One arginine stands out on the target, an Rha family transcriptional regulator: the starting binder meets it with both a tryptophan ring and glutamate carboxylates. That binder is an 82-residue minibinder whose first two helices lie across a site rich in basic side chains, with a nonpolar patch at one end. All structures and binding effects here are computed, and it would take experiments to confirm them.

Target sequence: MHKTKPKLIQLIHIAKQKLAMDEYSYRAMLERVTGKTSCKEMSVAELMKVEAEMEAKGFKKTSRRNHLPSRKSAVVKSRIAHKIRAIWIEMSKKGLVRDGSETALNKWVRGVVNPILTAQNKPLALNVGALNDQMAGLVLERLKKWQARGNV

Starting binder: SYEELKRAYEELRREFEAEMREWQRELEELLRRLERNPTEELRREYLEEVEAYQEVYNQRSQFLTGLMYDMFDEEEIRRLFQ

Predicted complex (target, then binder):
Amino acid sequence: MHKTKPKLIQLIHIAKQKLAMDEYSYRAMLERVTGKTSCKEMSVAELMKVEAEMEAKGFKKTSRRNHLPSRKSAVVKSRIAHKIRAIWIEMSKKGLVRDGSETALNKWVRGVVNPILTAQNKPLALNVGALNDQMAGLVLERLKKWQARGNV
Amino acid sequence: SYEELKRAYEELRREFEAEMREWQRELEELLRRLERNPTEELRREYLEEVEAYQEVYNQRSQFLTGLMYDMFDEEEIRRLFQ
């Protein structure tokens, strides 16, 4: 296992984001574990202690970078968002949805996904284009079911 | 050290910027194709790519900013942007 100081600081920052730590809590944790408030001042050994503490708090060390989308995954995500928008507009034209605007769609989407994201301790979605793959699939399936019921 | 962290940060920033510049050039080419042959398929493809580009750009920018504040103090940050 090979870890350099820059790589450890990058991993700690990823962990901070995944654990949803605010800046105060993060700096307090650093100080408690090492006596220091900035990763730049730490040795490799101290940074490894911080990493271990964050693992104890629930951070799962993986090789994946879930918060930094690839180009390919972002294009797929956008394609799904555009399909959701198209269904919303079609349903509005048929009278199944009163307001076919993007604003109304995003409001409905937030109502569907944000309770789930909160339960998962994940950042909230603001719009259909920002949905992760799981939530985008959920929204698309619910819209398709709603549309099918309305087509009686 | 500062020099070790600076080298690592700048290397990562340059890599992200180069990737985004190449993607931007591809978007410009896609736009030229759309202007020459304005089909609904090409229009949709262009809009999807632009939206994806903006998302990745924002996410990478946010990550780099947070990393910068975790690697450097305020005086060192000023030095980075001299």

The arginine is target R71, and the patch centres on target P6 and I9. Every change is made in the binder, on the running best, which at first is the starting design.

## Round 1: E48T and L67R

As a variant of the running best, E48T with L67R is predicted to be a far weaker binder. In helix 2, E48 forms a salt bridge with target R79 and contacts S78 and H82, while binder L67 rests against target I9, Q10 and H13. The variant has no reliable bound arrangement. Forcing a charge against the nonpolar patch is a plausible cause, though the two changes are not separated. Neither is kept.

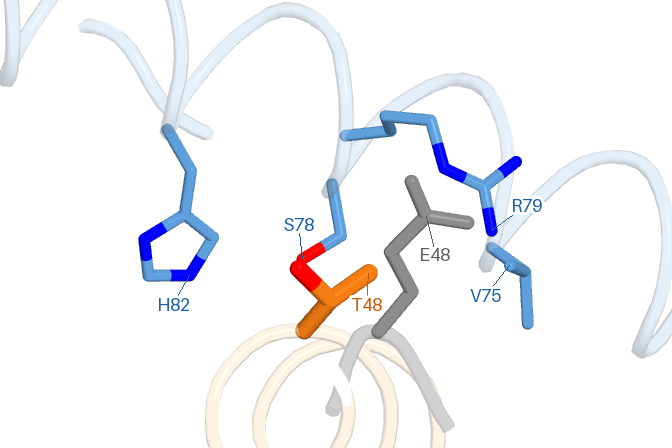
E48T beside target V75, S78, R79 and H82, with the old side chain gray, the new one orange and target residues blue. Only one of the repeated predictions is pictured each time, with dashes for its possible hydrogen bonds; the discussion ignores those that don't recur across predictions.

## Round 2: Y2F

Once Y2F is introduced, the binder is modelled as neither tighter nor weaker. Neither ring makes a lasting contact with the target from the start of helix 1, so the hydroxyl seems to have no role in binding. Y2 stays.

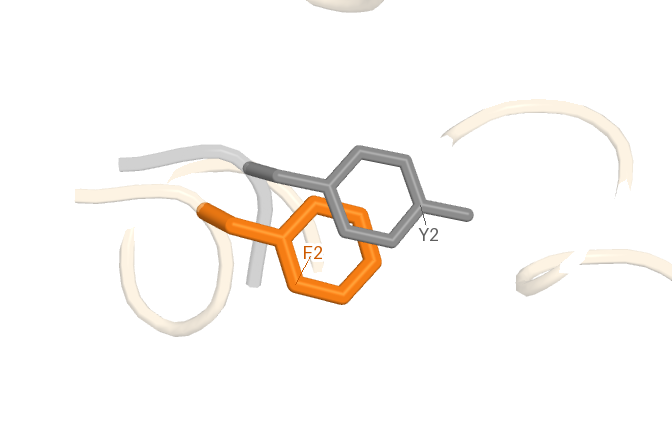
Y2F, with no target residue close enough to be drawn.

## Round 3: D70Y

Let's talk about D70Y. It is predicted to hurt binding badly. Late in helix 2, D70 hydrogen-bonds to target Y26, lies against C39 and pairs with the charge of R27. With tyrosine, the binder cannot be placed with confidence. A large neutral ring probably suits neither the space nor the polar groups around this short carboxylate. D70 stays.

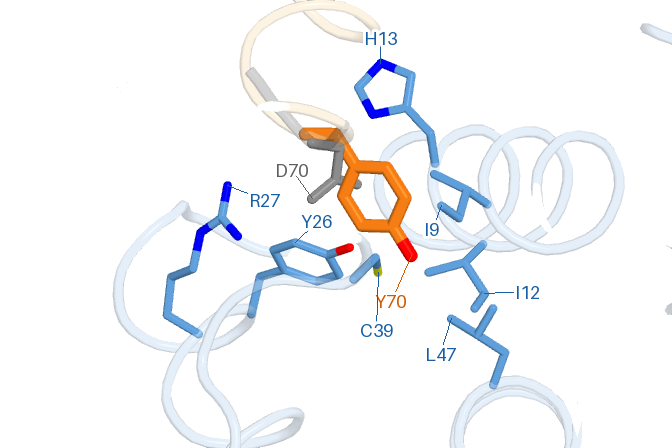
D70Y laid onto the earlier design's pose, among target residues including H13, Y26, R27 and C39.

## Round 4: E48Y and E51V

The variant carrying E48Y and E51V is computed to be about as effective as the running best. Y48 preserves the backbone hydrogen bond to target S78 and still leans on R79 and H82, without the salt bridge. V51 touches target S78 but gives up the glutamate's hydrogen bonds to S78 and H82 and its salt bridge to R85. Binder E49 gains contact with target V75. Either these polar links add little or new packing offsets their loss. The pair is not adopted.

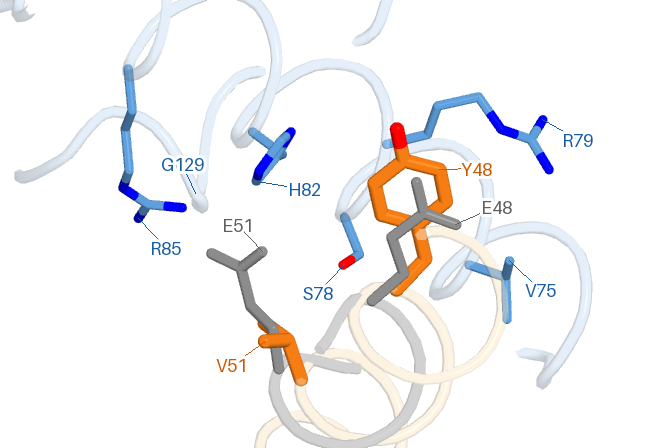
E48Y and E51V near target V75, S78, R79, H82 and R85.

## Round 5: E49Q and L67P

Once E49Q and L67P are introduced, predicted binding becomes far weaker, and no dependable pose emerges. E49Q removes a charge that pairs with target R71. L67P takes the leucine away from target I9, Q10 and H13 and puts a helix breaker into helix 2. Either could be responsible, and both are dropped.

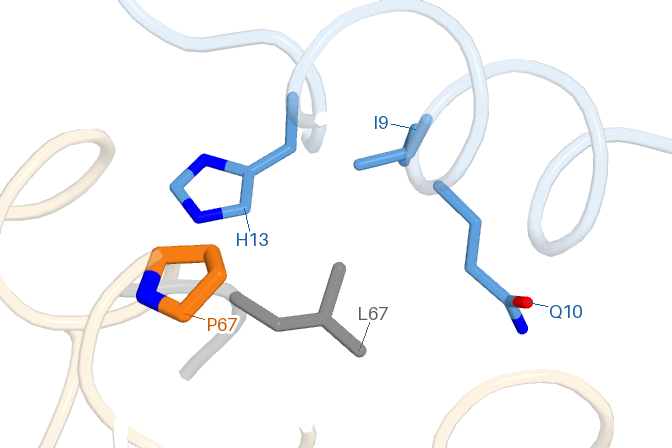
L67P laid onto the earlier design's pose, beside target I9, Q10 and H13.

## Round 6: E49Y

Consider E49Y. It sharply reduces modelled binding. The salt bridge to target R71 gives way to ring contact with target V75. Elsewhere, binder L12, E51 and R60 gain packing, while E48 slips off target H82 and binder Q59 off target P69. The added contacts apparently cannot replace a negative charge beside the arginine. E49 stays.

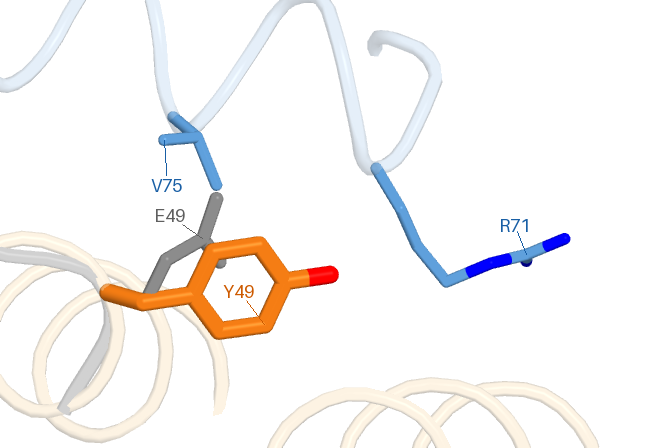
E49Y near target R71 and V75, with the old binder laid onto the new pose.

## Round 7: L5P and D70N

As a variant of the running best, L5P with D70N is expected to bind far more weakly. Its position on the target is uncertain. Proline may distort helix 1 where L5 meets target P6, and asparagine keeps the size of binder D70 but lacks the charge for target R27. The blame cannot be divided, and neither change is kept.

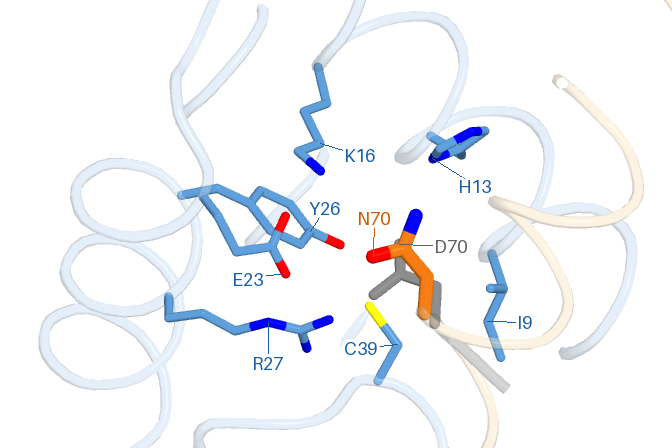
D70N laid onto the earlier design's pose, among target residues including H13, Y26, R27 and C39.

## Round 8: A8V and Q62E

With A8V and Q62E in place, computed binding is essentially unchanged. Valine sits against target P6 as alanine does, and binder position 62 has no steady partner in either form. Binder D70 loses its packing against target Y26. The extra bulk on helix 1 seems tolerated without evident benefit, so the running best stands.

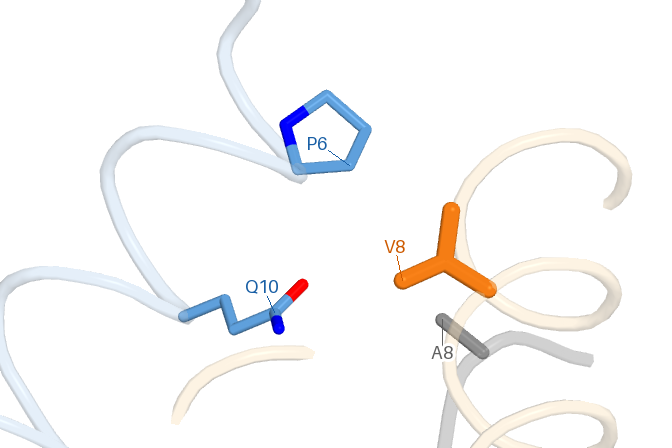
A8V next to target P6 and Q10.

## Round 9: W23K and E48K

Let's talk about W23K with E48K. The pair hurts predicted binding. A ring lying against target R71 becomes a positive charge close to it, and K48 leaves target S78, R79 and H82. The binder shifts: its L12 and E15 find new contacts, but E26 and E49 lose their salt bridges to target R71, and binder E51 loses its hydrogen bond to target S78. Repulsion from this basic surface is the likely cause. Both lysines are dropped.

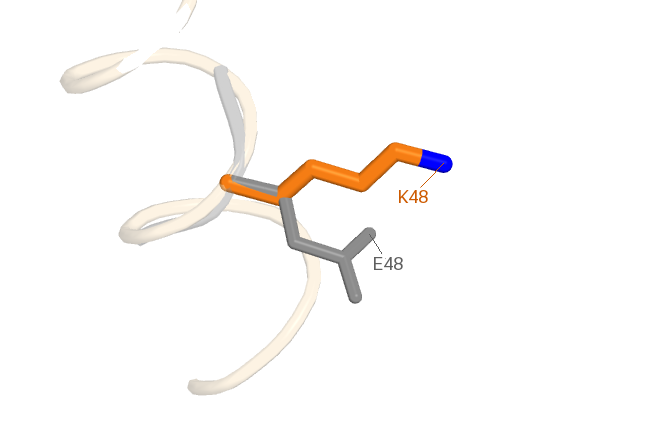
E48K with the old binder laid onto the new pose and no target residue near enough to be drawn.

## Round 10: L5F and Y69R

As a variant of the running best, L5F with Y69R is a stronger predicted binder. Where leucine reaches only target P6, phenylalanine spreads over target K5, P6, I9 and K40. Binder Y69 merely grazes target R27, whereas the new arginine forms a salt bridge with target E23. Fuller cover of the nonpolar patch and the new charge pair could each contribute. Both changes enter the running best.

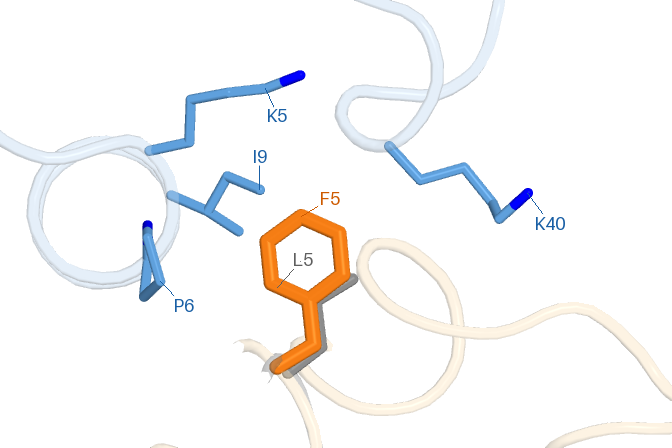
L5F beside target K5, P6, I9 and K40.

## Round 11: E26D

Once E26D is introduced, the binder becomes much weaker in the prediction and has no trustworthy pose. E26 reaches from helix 1 to form a salt bridge with target R71. Aspartate has the same charge but is one methylene shorter, which suggests that reach matters, although its lower helix propensity may also count. E26 stays.

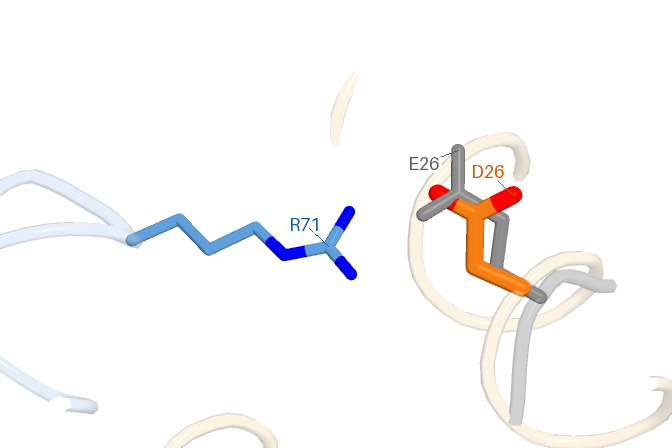
E26D laid onto the earlier design's pose, next to target R71.

## Round 12: E4P and L47F

Take E4P with L47F. Together they lower computed binding. E4 lies against target P6, which the proline hardly reaches. Binder L47 only brushes target H82, and phenylalanine there finds no steady partner. A new hydrogen bond from binder R60 to the backbone of target P69 does not make up the difference. Looser packing at the start of helix 1 may explain the loss, and neither change is kept.

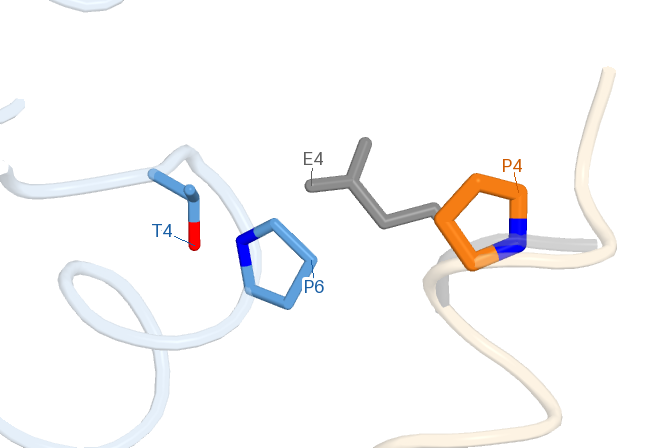
E4P near target T4 and P6.

## Round 13: E48Q

The E48Q variant is predicted to bind about as well as the running best. Glutamine retains the backbone hydrogen bond to target S78 and the packing against R79 and H82, losing only the salt bridge. As with tyrosine in round 4, the negative charge here appears dispensable. With nothing gained, E48 stays.

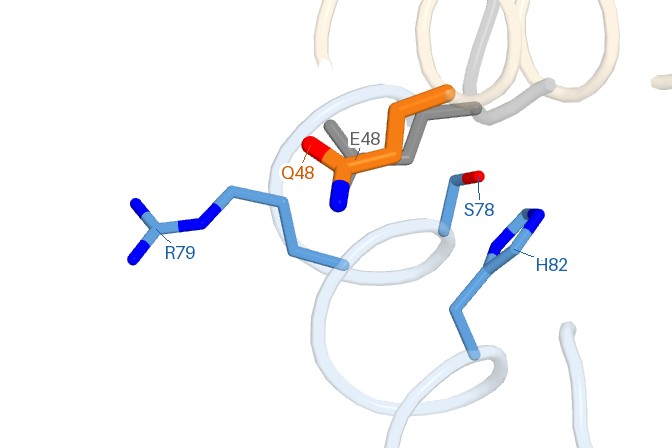
E48Q beside target S78, R79 and H82.

## Round 14: R69K

Once R69K is introduced, modelled binding becomes far weaker, with no convincing placement on the target. R69 pairs with target E23, and lysine may lack the reach or geometry to do so. Yet the starting design docks with tyrosine here and no such bridge, so the contacts do not explain the size of the drop. R69 stays.

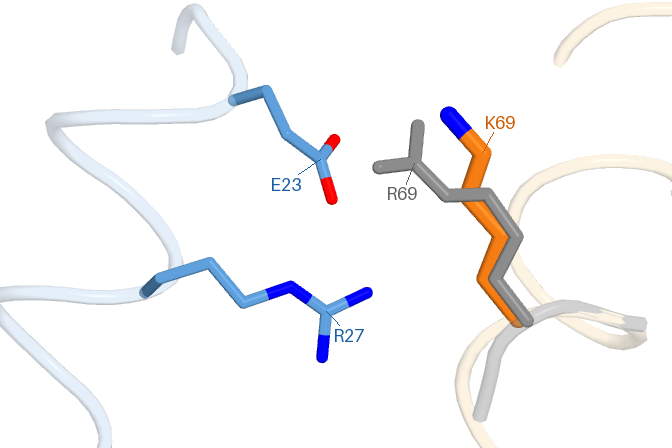
R69K laid onto the earlier design's pose, near target E23 and R27.

## Round 15: D73N

Let's talk about D73N. It is expected to hurt binding severely, and the complex is left ill-defined. D73 lies in a binder loop and only skims target K40, too little contact to account for the result. Longer-range attraction to the basic target or support for the loop's shape are possibilities. D73 stays.

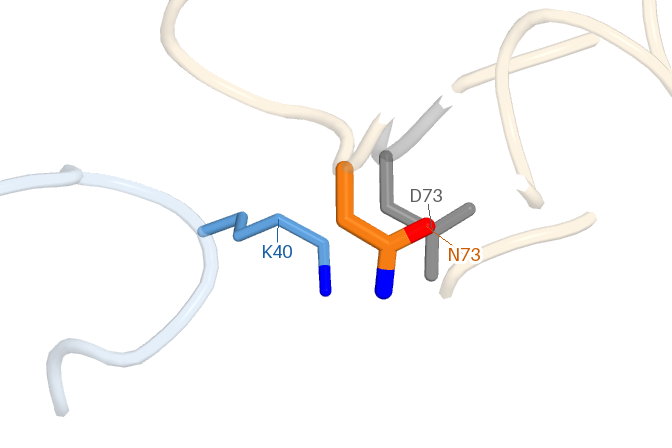
D73N laid onto the earlier design's pose, near target K40.

## Round 16: F5Q and L12F

As a variant of the running best, F5Q with L12F is a weaker predicted binder. Glutamine scarcely reaches target K5, P6 and I9, which the ring covers along with K40. Binder F12 sits more fully against target Q10 than leucine does. Binder E19 also gains a salt bridge to target R65, and binder R60 a hydrogen bond to the backbone of target P69. A decline despite these gains points to the lost ring at position 5, though L12F may share the blame. Neither is kept.

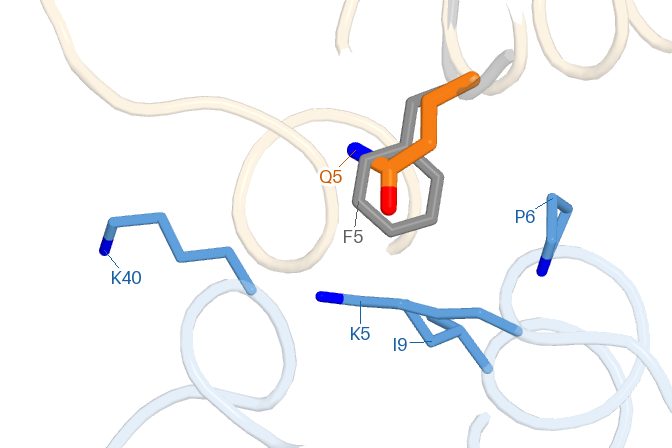
F5Q beside target K5, P6, I9 and K40.

## Round 17: Q59R

Once Q59R is introduced, the binder is predicted to become tighter. In mid-helix 2, glutamine already makes a backbone hydrogen bond with target Q17 and touches P69. Arginine keeps both, and adds further hydrogen bonding and packing with target Q17. Its length and donor-rich tip probably suit this neutral amide, which has no charge to repel it. Q59R joins the running best.

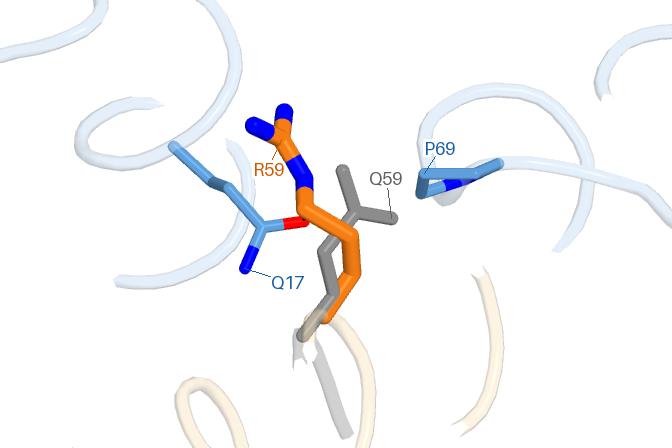
Q59R with target Q17 and P69.

## Round 18: L12F and D73Y

Consider L12F with D73Y. The pair greatly weakens computed binding and leaves no reliable pose. In the running best, L12 now rests on target Q10, while binder D73 still only skims target K40. The binder does dock with F12 in round 16 and does not with N73 in round 15, so losing the aspartate is the likelier cause. Both changes are dropped.

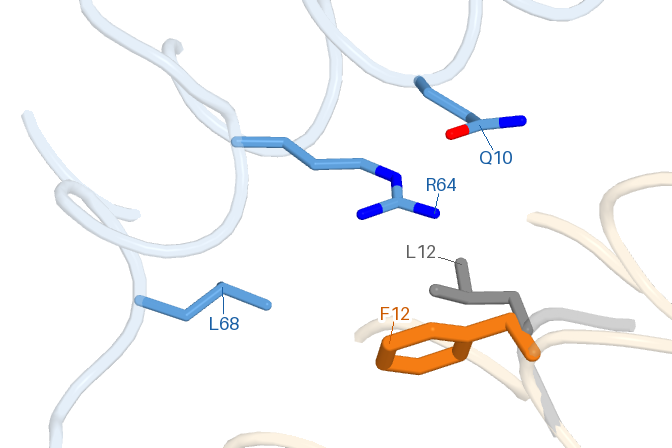
L12F laid onto the earlier design's pose, near target Q10, R64 and L68.

## Round 19: M71V

As a variant of the running best, M71V is modelled as a far weaker binder. Methionine spans target P6 and I9, but valine reaches only I9. Helix 1 loosens too, with binder E4 leaving target P6 and binder F5 leaving target K5 and I9. The long, flexible side chain seems to hold this cluster together in a way a short, branched one cannot. M71 stays.

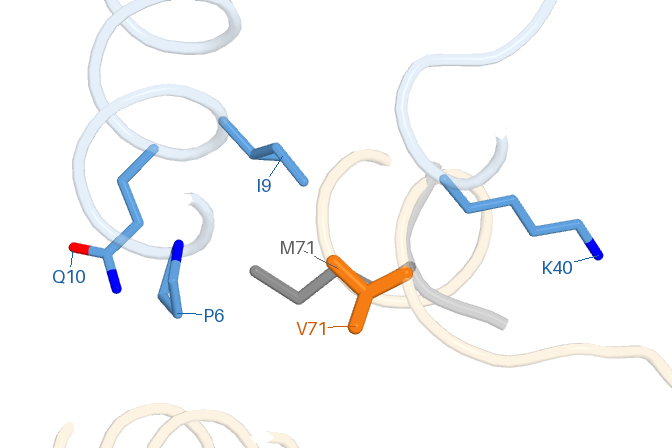
M71V among target P6, I9, Q10 and K40.

## What the target asks of a binder

The overall best carries L5F, Y69R and Q59R. It is predicted to bind far better than the start, with a confidently modelled interface.

Final binder: SYEEFKRAYEELRREFEAEMREWQRELEELLRRLERNPTEELRREYLEEVEAYQEVYNRRSQFLTGLMRDMFDEEEIRRLFQ

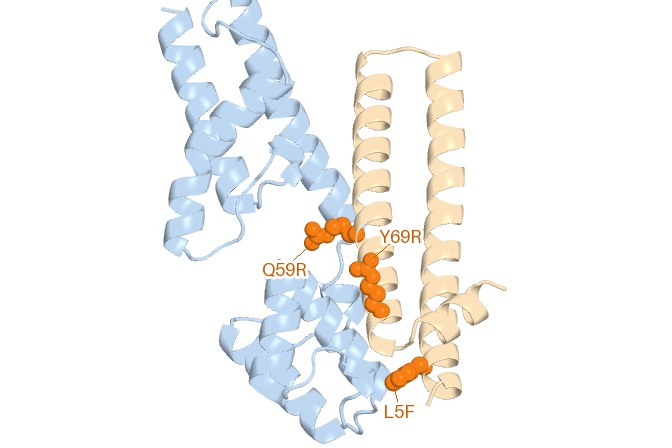
The final complex, with the target pale blue, the binder pale orange and the side chains that differ from the start as orange spheres.

The predictions favor generous nonpolar cover around target P6 and I9: an aromatic ring at binder position 5, leucine at 67 and a long methionine at 71. Of these, only position 71 is tested alone. Around target R71 they favor glutamates at binder positions 26 and 49, alongside binder W23, and even aspartate is a poor substitute at 26. Binder position 70 calls for a small acid to meet target Y26, R27 and C39.

Arginine is favored where it has a suitable partner, at binder position 59 facing target Q17 and at 69 facing target E23. Binder D73 is worth preserving, although its contacts do not show why. Binder positions 2, 8, 48, 51 and 62 each accept at least one substitution with little predicted effect.

The predictions argue against shortening the side chains that carry the interface, removing the acids at binder positions 49, 70 and 73, and treating lysine as equivalent to arginine at 69. On the evidence of paired changes, they also disfavor prolines in the contacting helices and positive charges aimed at target R71, R79 or the nonpolar patch.